# Substitutions in an antibody Fv directed at a YlxR domain-containing protein

The target was a YlxR domain-containing protein, possibly represented by a single domain. Its binding site spanned strands, loops and part of a helix.

Target sequence: MAQKRKIPQRKCIVTNEMRPKKELIRIVRTKEGDVFVDETGKKNGRGAYLSKDREVIDKAEKTGALNRQFNAEIEPAIYEELRQIADGTKHAK

Starting Fv: VH: QITLKESGPTLVKPTQTLTLTCTFSGFSLDTKLMGVSWIRQPPGKALEWLALIGQKDIKDNNPSLKSRLTVTKDTSKNQVVLTMTNMDPVDTATYYCARSDSHDTFDYWGQGTLVTVSS VL: DIQMTQSPSSLSTSVGDRVTITCRASQGIEKFVAWYQQKPGKAPKLLIYEASTLQSGVASRFSGSGSGTDFTFTISSLQPEDVATYFCQQELFKPYTFGQGTKLEIK

Predicted complex (target, then binder):
């Protein structure tokens, strides 16, 4: 019987549910107030997490969940990038 | 130099609405990531963050107080106003306004005002 | 909400001693913890943010470390003016939450 490994969990700021980090998308706000999607988990700044789920991302945009979490305005392009990751259709820029 | 000062009543009766004003100087709420938070401390107890207001439409309330809190601003007067409805003796505390900075910490505080809720 | 639990709740020690206070978060908050000093009848004063970065104008005897859930605040050599209550705060998730405080006294 394989030992259960300790898997890092984070809270999705929309659902408030703890989930394995790999099921989430990390968004980062820097000290300068710039916001990036962080697919590697290694970008510097404050992280917030959303489930890889288009409905969750749509709700985050509608309710301003990231705006409140980051105390910052979130550019629409961030939400489009998040949707592409959730849909598995991220495009090259 | 950065300053903040709380003003408002020091005694309210149960069920009344508390209105506190924070007057600040040395920074602007039109600045990215700058904000003003309201934080309270019951006598001898831990600090409790109540609300934040920042640039544009950015604001947020502690969900534990639900819809009892309203925070508004007048950037031309460098003022933030906290309104808290249906006051109860358990809401007796020193109320502070503080600058929220880019680190989501509170780097400048007012002196605080003690609000007593009593019949 | 993220619970911040401090230890000890009070501490009495001598001038010149090293003081260590710990704070544990109920879930991972990376390095996003701040430490405050509060003297009786005064507002809190920010000492440290992001676990280990000293706020401008704060004496170098104050330091912090940790990440994840376990954090430490240290005064390298206690001075008489350091008598106060010390709090941690998690600075990552709303609502921001504070530890219950550690009251520091001199013998």

All structures and binding changes described here were predicted computationally, and none was observed in an experiment. Numbering runs sequentially along each chain. Binder residues carry the prefix VH or VL, and unprefixed residues belong to the target. Each candidate was built from the best design so far, the incumbent, and compared with it.

## VH Leu52Thr, VL Glu50Gln and VL Phe93Thr

The first candidate combined VH Leu52Thr, VL Glu50Gln and VL Phe93Thr. Initially, VH Leu52 in CDR-H2 rested against Asn71, while VL Glu50 in CDR-L2 grazed Arg46 and VL Phe93 in CDR-L3 grazed Gln69. Together, the substitutions were predicted to worsen binding, and they were dropped. No reliable pose emerged, and the loss could not be assigned to any one change.

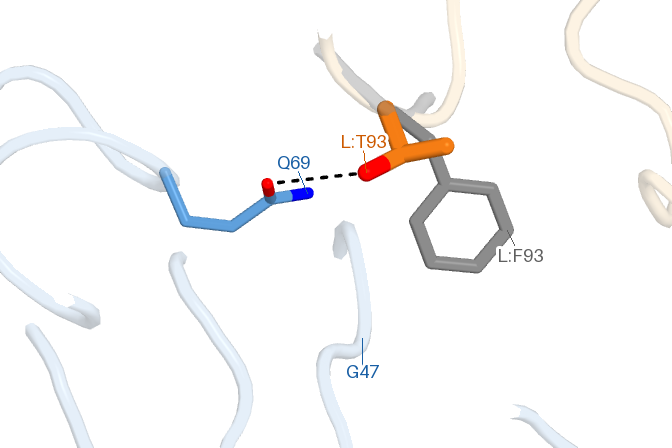
VL Phe93Thr is shown near Gly47 and Gln69, with the old side chain gray, the new one orange and target residues blue. Each close-up shows one of several predicted models, with close polar atoms joined by dashes; the text counts only contacts that most of the models share.

## VH Ser102Pro

VH Ser102Pro replaced a CDR-H3 serine that formed a backbone hydrogen bond with Arg29. The variant's modelled grip was about as tight as before, and serine stayed. The bond persisted, suggesting that the loop could accommodate the constraint of a proline ring.

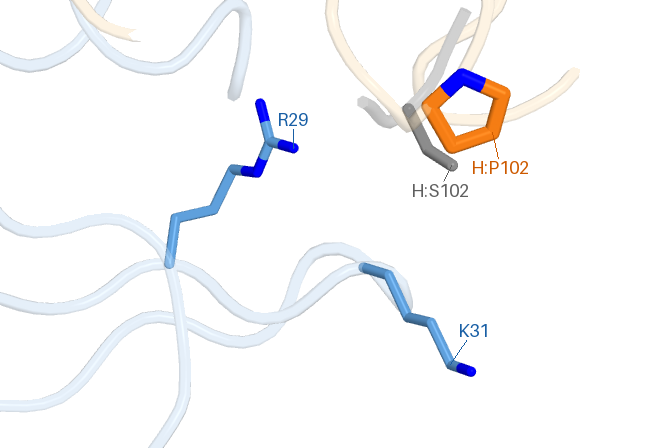
VH Ser102Pro is shown with Arg29 and Lys31.

## VL Phe93Ser

VL Phe93Ser removed the aromatic ring that brushed Gln69. Predicted recognition roughly equalled that of the incumbent, which was retained. Serine made similarly marginal contact, so the ring probably contributed little.

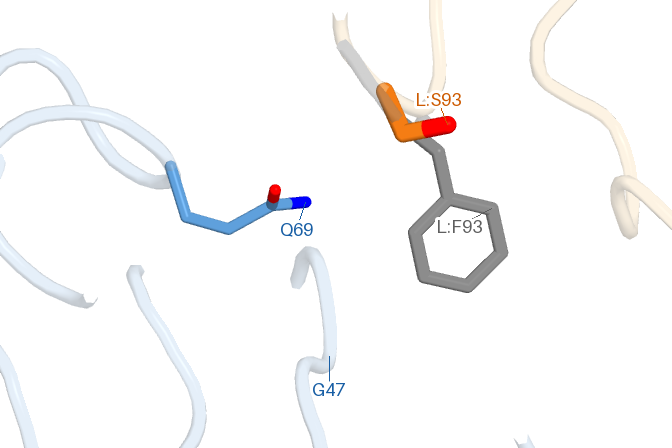
VL Phe93Ser appears beside Gly47 and Gln69.

## VH Asp104Ile

VH Asp104Ile altered a CDR-H3 aspartate that formed a salt bridge with Arg29 and lay against Arg46. The substitution worsened computed binding and was discarded. The variant could not be placed with confidence, plausibly because a hydrocarbon side chain offered no countercharge to the arginines.

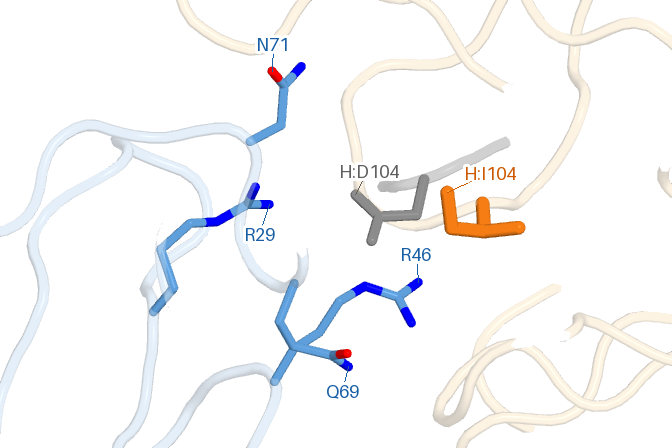
VH Asp104Ile is drawn with Arg29, Arg46, Gln69 and Asn71.

## VL Glu30Trp

VL Glu30Trp changed a CDR-L1 glutamate that had no persistent target contact. The predicted grip was far looser, and glutamate stayed. No dependable pose was found, and the original contacts did not explain the loss. Added bulk or the removal of negative charge near a basic target may have mattered.

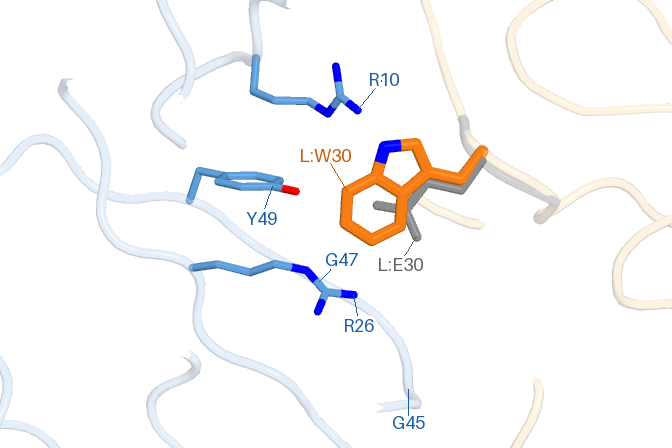
VL Glu30Trp is laid onto the earlier design's pose, with Arg10, Arg26, Gly45, Gly47 and Tyr49.

## VH Gly35Thr

VH Gly35Thr added a side chain in CDR-H1, where glycine had made no lasting contact with the target. Modelled recognition improved, and this candidate became the incumbent. Threonine packed against Asn71, and VH Ser102 gained contact with Lys31. The small branched side chain probably filled space that glycine had left empty beside Asn71.

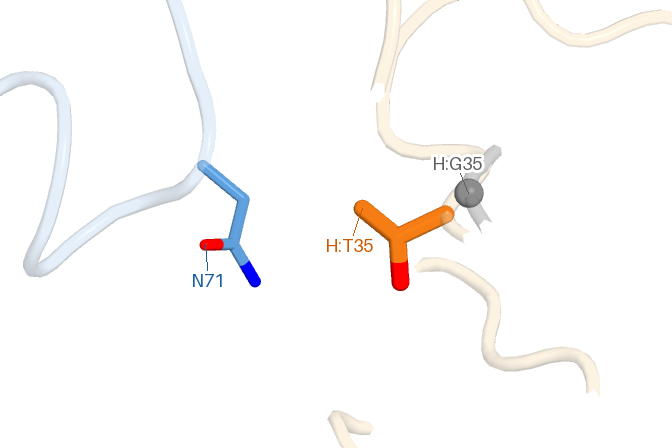
VH Gly35Thr is shown with Asn71.

## VL Glu30His

VL Glu30His replaced a glutamate that now lightly touched Arg26 and Tyr49. It was predicted to weaken binding and was not kept. The Fv adopted a different pose, with histidine lying against Thr15 and Glu17 and hydrogen bonding to the latter. Since tryptophan had also fared poorly, the negative charge may have helped orient this loop toward Arg26.

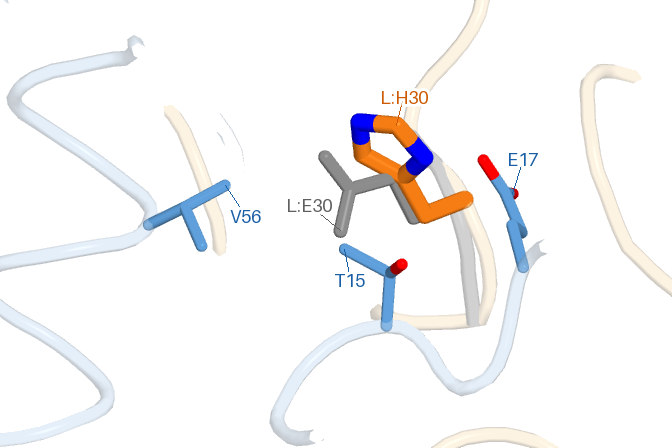
VL Glu30His appears with Thr15, Glu17 and Val56, with the old binder laid onto the new pose.

## VH Asp104Gly

VH Asp104Gly removed a side chain that now formed salt bridges with Arg29 and Arg46 and packed against the latter. The computed grip was far looser, so the incumbent stood. No reliable pose remained. Losses with both bulky isoleucine and minimal glycine pointed to the missing carboxylate as the likely cause.

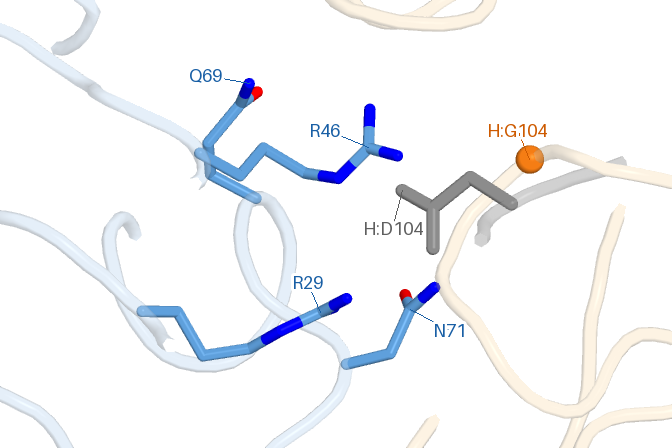
VH Asp104Gly is laid onto the earlier design's pose, with Arg29, Arg46, Gln69 and Asn71.

## VH Asp60Asn

VH Asp60Asn neutralized a CDR-H2 aspartate that rested on Arg68 and formed a salt bridge with it. Predicted recognition was essentially unchanged, and aspartate was retained. Asparagine kept the packing and hydrogen bonded to the Arg68 backbone. Elsewhere, VL Glu50 gained a salt bridge with Lys31, and VL Lys94 a hydrogen bond to the Gln69 backbone. Either the charge was dispensable or these contacts compensated.

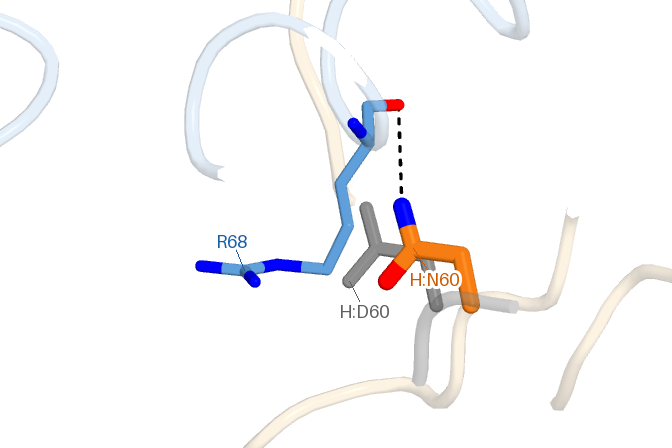
VH Asp60Asn is shown beside Arg68.

## VL Glu91Asp

VL Glu91Asp shortened a CDR-L3 residue that held Arg46 through a salt bridge and a backbone hydrogen bond. The substitution improved predicted binding and was carried forward. Aspartate made the same interactions, while VH Lys56 lost its packing against Glu73, so the contacts did not explain the gain. A shorter, less flexible acid may have engaged the arginine at a lower conformational cost.

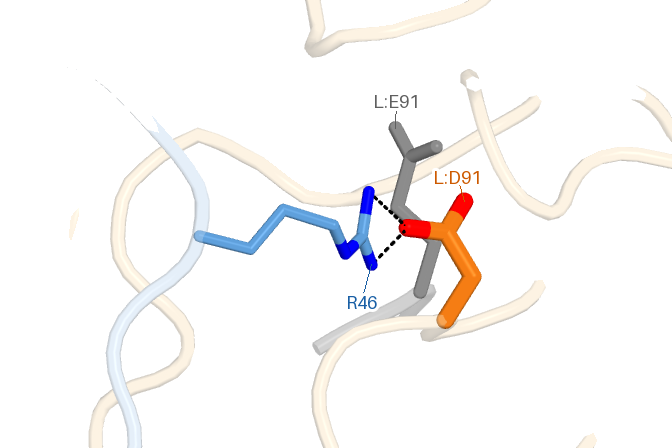
VL Glu91Asp is shown beside Arg46.

## VH Ile58Glu

VH Ile58Glu replaced a CDR-H2 isoleucine lying across Asn71, Ala72 and Glu73. The modelled grip was much looser, and the candidate was set aside. The new carboxylate sat close to that of Glu73, so the substitution probably traded nonpolar packing for charge repulsion.

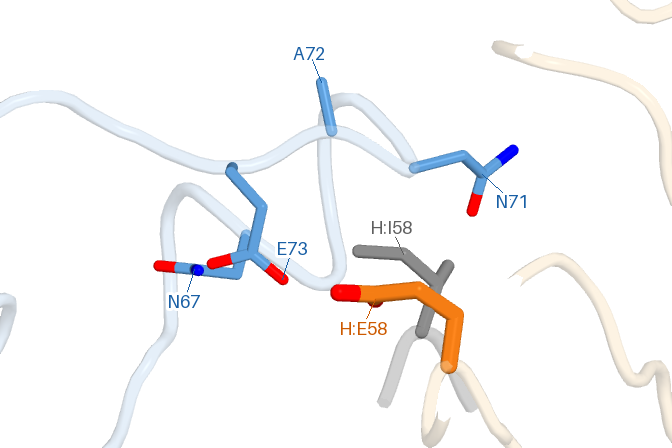
VH Ile58Glu is drawn with Asn67, Asn71, Ala72 and Glu73.

## VL Phe32Tyr, VL Leu92Ser and VL Phe93Leu

This candidate combined VL Phe32Tyr in CDR-L1 with VL Leu92Ser and VL Phe93Leu in CDR-L3. Beforehand, VL Phe32 lay against Arg46, VL Leu92 made a backbone hydrogen bond to Gln69, and VL Phe93 scarcely reached Gln69. Predicted recognition improved, and all three substitutions entered the incumbent.

VL Tyr32 packed against Gly45 and Arg46 and hydrogen bonded to their backbone. VL Ser92 preserved the Gln69 bond, and VL Leu93 met Lys11. In addition, VL Gln27 reached Met18, and VL Lys94 gained packing and a backbone hydrogen bond with Gln69. The light chain appeared to fit more closely, but no single substitution could be credited.

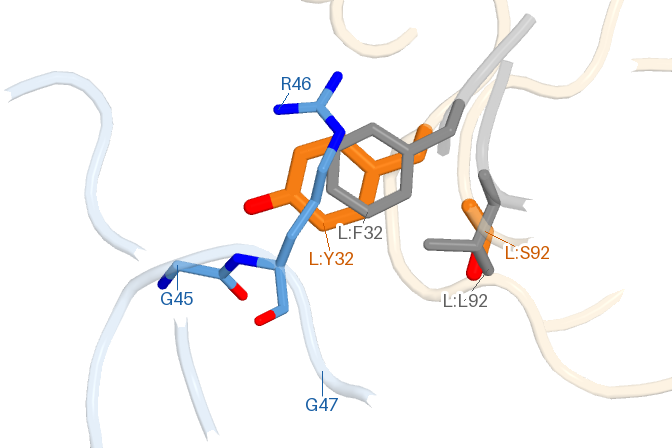
VL Phe32Tyr and VL Leu92Ser appear with Gly45, Arg46 and Gly47.

## VL Gln27Glu

VL Gln27Glu placed a charge on the CDR-L1 residue that touched Met18. It left computed binding about the same and was not adopted. Glutamate instead formed a salt bridge with Lys11, and VH His103 gained contact with Lys31. The ion pair may only have offset the lost packing and the cost of desolvating its charges.

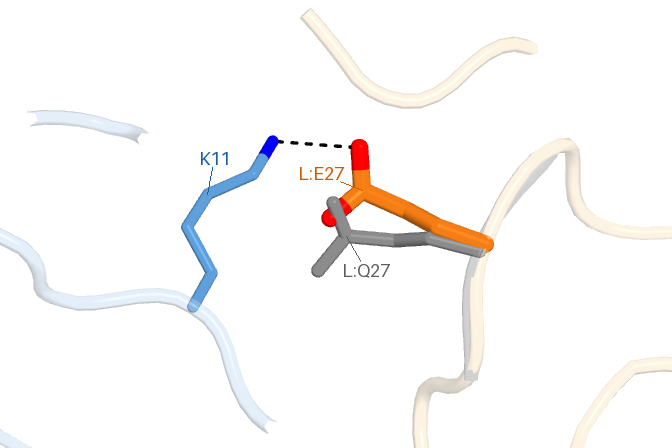
VL Gln27Glu appears with Lys11, with the old binder laid onto the new pose.

## VL Tyr32Lys

VL Tyr32Lys replaced the tyrosine that lay against Gly45 and Arg46 and hydrogen bonded to their backbone. The predicted grip loosened, and tyrosine stayed. Lysine kept only the bond to the Gly45 backbone. The loss of packing and hydrogen bonding at Arg46, with nothing gained elsewhere, was a plausible cause.

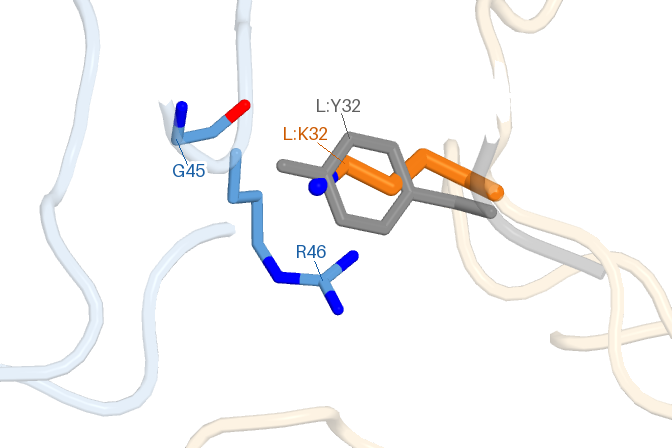
VL Tyr32Lys is shown with Gly45 and Arg46.

## VL Tyr32Arg

VL Tyr32Arg exchanged the same tyrosine, beside Gly45 and Arg46, for arginine. Modelled recognition was comparable to that of the incumbent, which remained in place.

The new positive charge lay near Arg46. VH His103 lost its backbone hydrogen bond to that residue, VH Asp104 lost its packing there, and VL Lys94 lost a backbone hydrogen bond to Gln69. However, VH Lys32 bonded to the Glu32 backbone, VH His103 contacted Lys31, and VL Glu50 formed a salt bridge with Lys31. These gains may have provided compensation that the lysine variant lacked, as charge alone could not explain both outcomes.

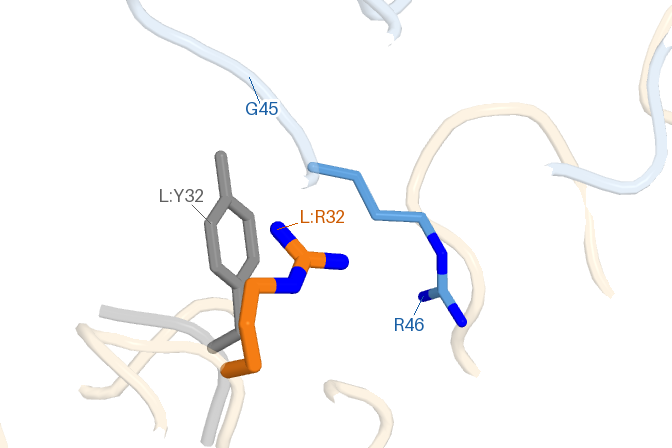
VL Tyr32Arg is shown with Gly45 and Arg46.

## VH Asp60Tyr, VL Leu93Val and VL Lys94Arg

VH Asp60Tyr, VL Leu93Val and VL Lys94Arg were introduced together. VH Asp60 had rested on Arg68, and VL Leu93 on Lys11. VL Lys94 in CDR-L3 had hydrogen bonded with the Arg68 backbone, Gln69 and Asn71, and packed against Gln69. The combination greatly worsened predicted binding and was discarded.

VH Tyr60 still touched Arg68, and VL Arg94 kept similar partners to lysine. VL Val93 left Lys11 and only grazed Gln69, while VL Tyr96 lost its hydrogen bond to Asn71. The fit of CDR-L3 may have been disturbed, but these modest changes did not fully explain the loss or identify its source.

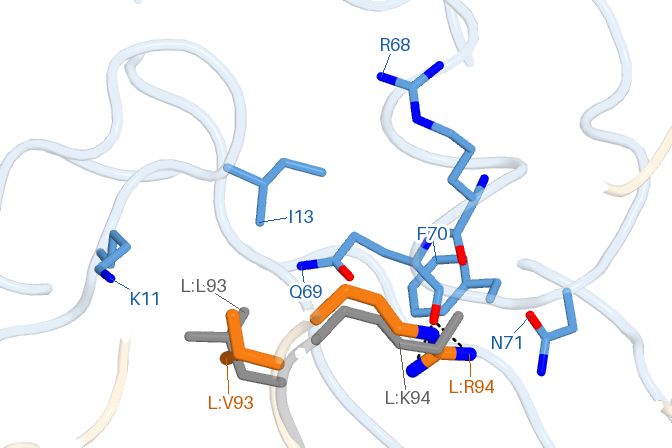
VL Lys94Arg and VL Leu93Val are drawn with Lys11, Ile13, Arg68, Gln69, Phe70 and Asn71.

## VH His103Asp, VL Tyr32Phe and VL Gln55Glu

This candidate carried VH His103Asp, VL Tyr32Phe and VL Gln55Glu. VH His103 in CDR-H3 had made a backbone hydrogen bond to Arg46, VL Tyr32 had engaged Gly45 and Arg46, and VL Gln55 in CDR-L2 had no stable contact. The computed grip was scarcely different, so the incumbent stood.

VH Asp103 kept the backbone bond and, like VL Glu50, gained a salt bridge with Lys31. VL Phe32 retained only the packing against Arg46, and VL Glu55 remained unengaged. The new ion pairs may have balanced the loss of the hydroxyl, or each change may have mattered little.

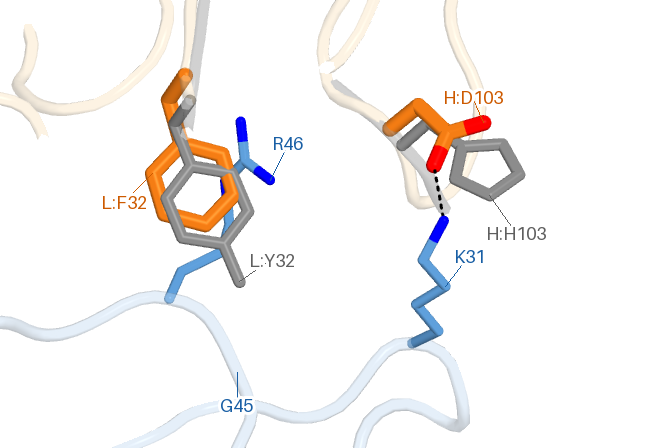
VL Tyr32Phe and VH His103Asp appear with Lys31, Gly45 and Arg46.

## VL Lys94Tyr

VL Lys94Tyr replaced the lysine that hydrogen bonded with Arg68, Gln69 and Asn71. Predicted recognition was far poorer, and lysine was retained. The variant had no dependable pose. A rigid aromatic ring probably could not reproduce the reach and hydrogen bonding of a slender, flexible amine at the end of the target helix.

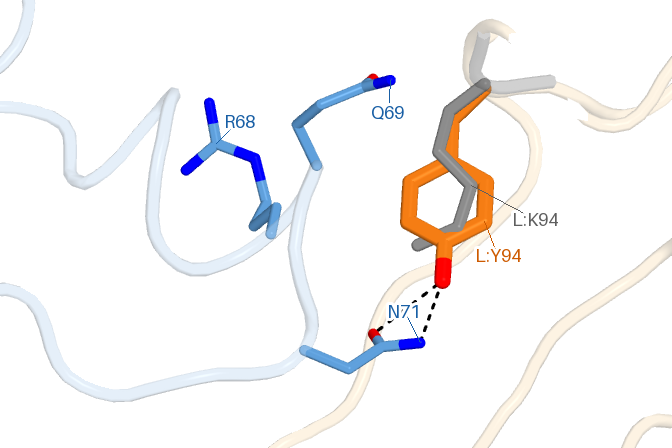
VL Lys94Tyr is shown with Arg68, Gln69 and Asn71.

## The final design and the preferences of the target

The best design carried VH Gly35Thr, VL Phe32Tyr, VL Glu91Asp, VL Leu92Ser and VL Phe93Leu. It was predicted to bind far better than the starting Fv, and its interface was modelled with confidence.

Final Fv: VH: QITLKESGPTLVKPTQTLTLTCTFSGFSLDTKLMTVSWIRQPPGKALEWLALIGQKDIKDNNPSLKSRLTVTKDTSKNQVVLTMTNMDPVDTATYYCARSDSHDTFDYWGQGTLVTVSS VL: DIQMTQSPSSLSTSVGDRVTITCRASQGIEKYVAWYQQKPGKAPKLLIYEASTLQSGVASRFSGSGSGTDFTFTISSLQPEDVATYFCQQDSLKPYTFGQGTKLEIK

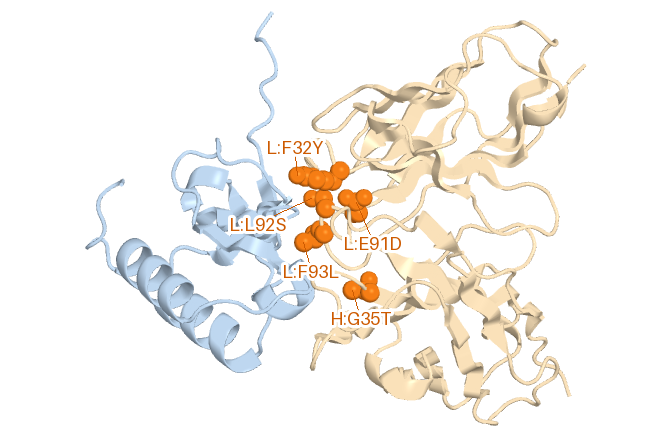
The final complex is shown with the target pale blue, the binder pale orange and side chains that differ from the start as orange spheres.

The predictions favored acidic side chains opposite a group of target arginines. In the final model, VH Asp104 paired with Arg29 and Arg46, VL Asp91 with Arg46, and VL Glu30 with Arg26. Aspartate was preferred over glutamate at VL 91. VL Tyr32 covered Gly45 and Arg46, although arginine was tolerated there, as was phenylalanine alongside other substitutions.

From Arg68 to Glu73, the predictions favored close packing and hydrogen bonds. These came from a small branched residue at VH 35, aliphatic residues at VH 52 and VH 58, lysine at VL 94 and tyrosine at VL 96. VH 60, VH 102, VL 27 and VL 93 each accepted a substitution with little effect, and new salt bridges to Lys11 or Lys31 came with no net gain.

By these predictions, the changes to avoid were removal of the acid at VH 104 or VL 30, an acid at VH 58 beside Glu73, lysine at VL 32, and a bulky aromatic residue at VL 94.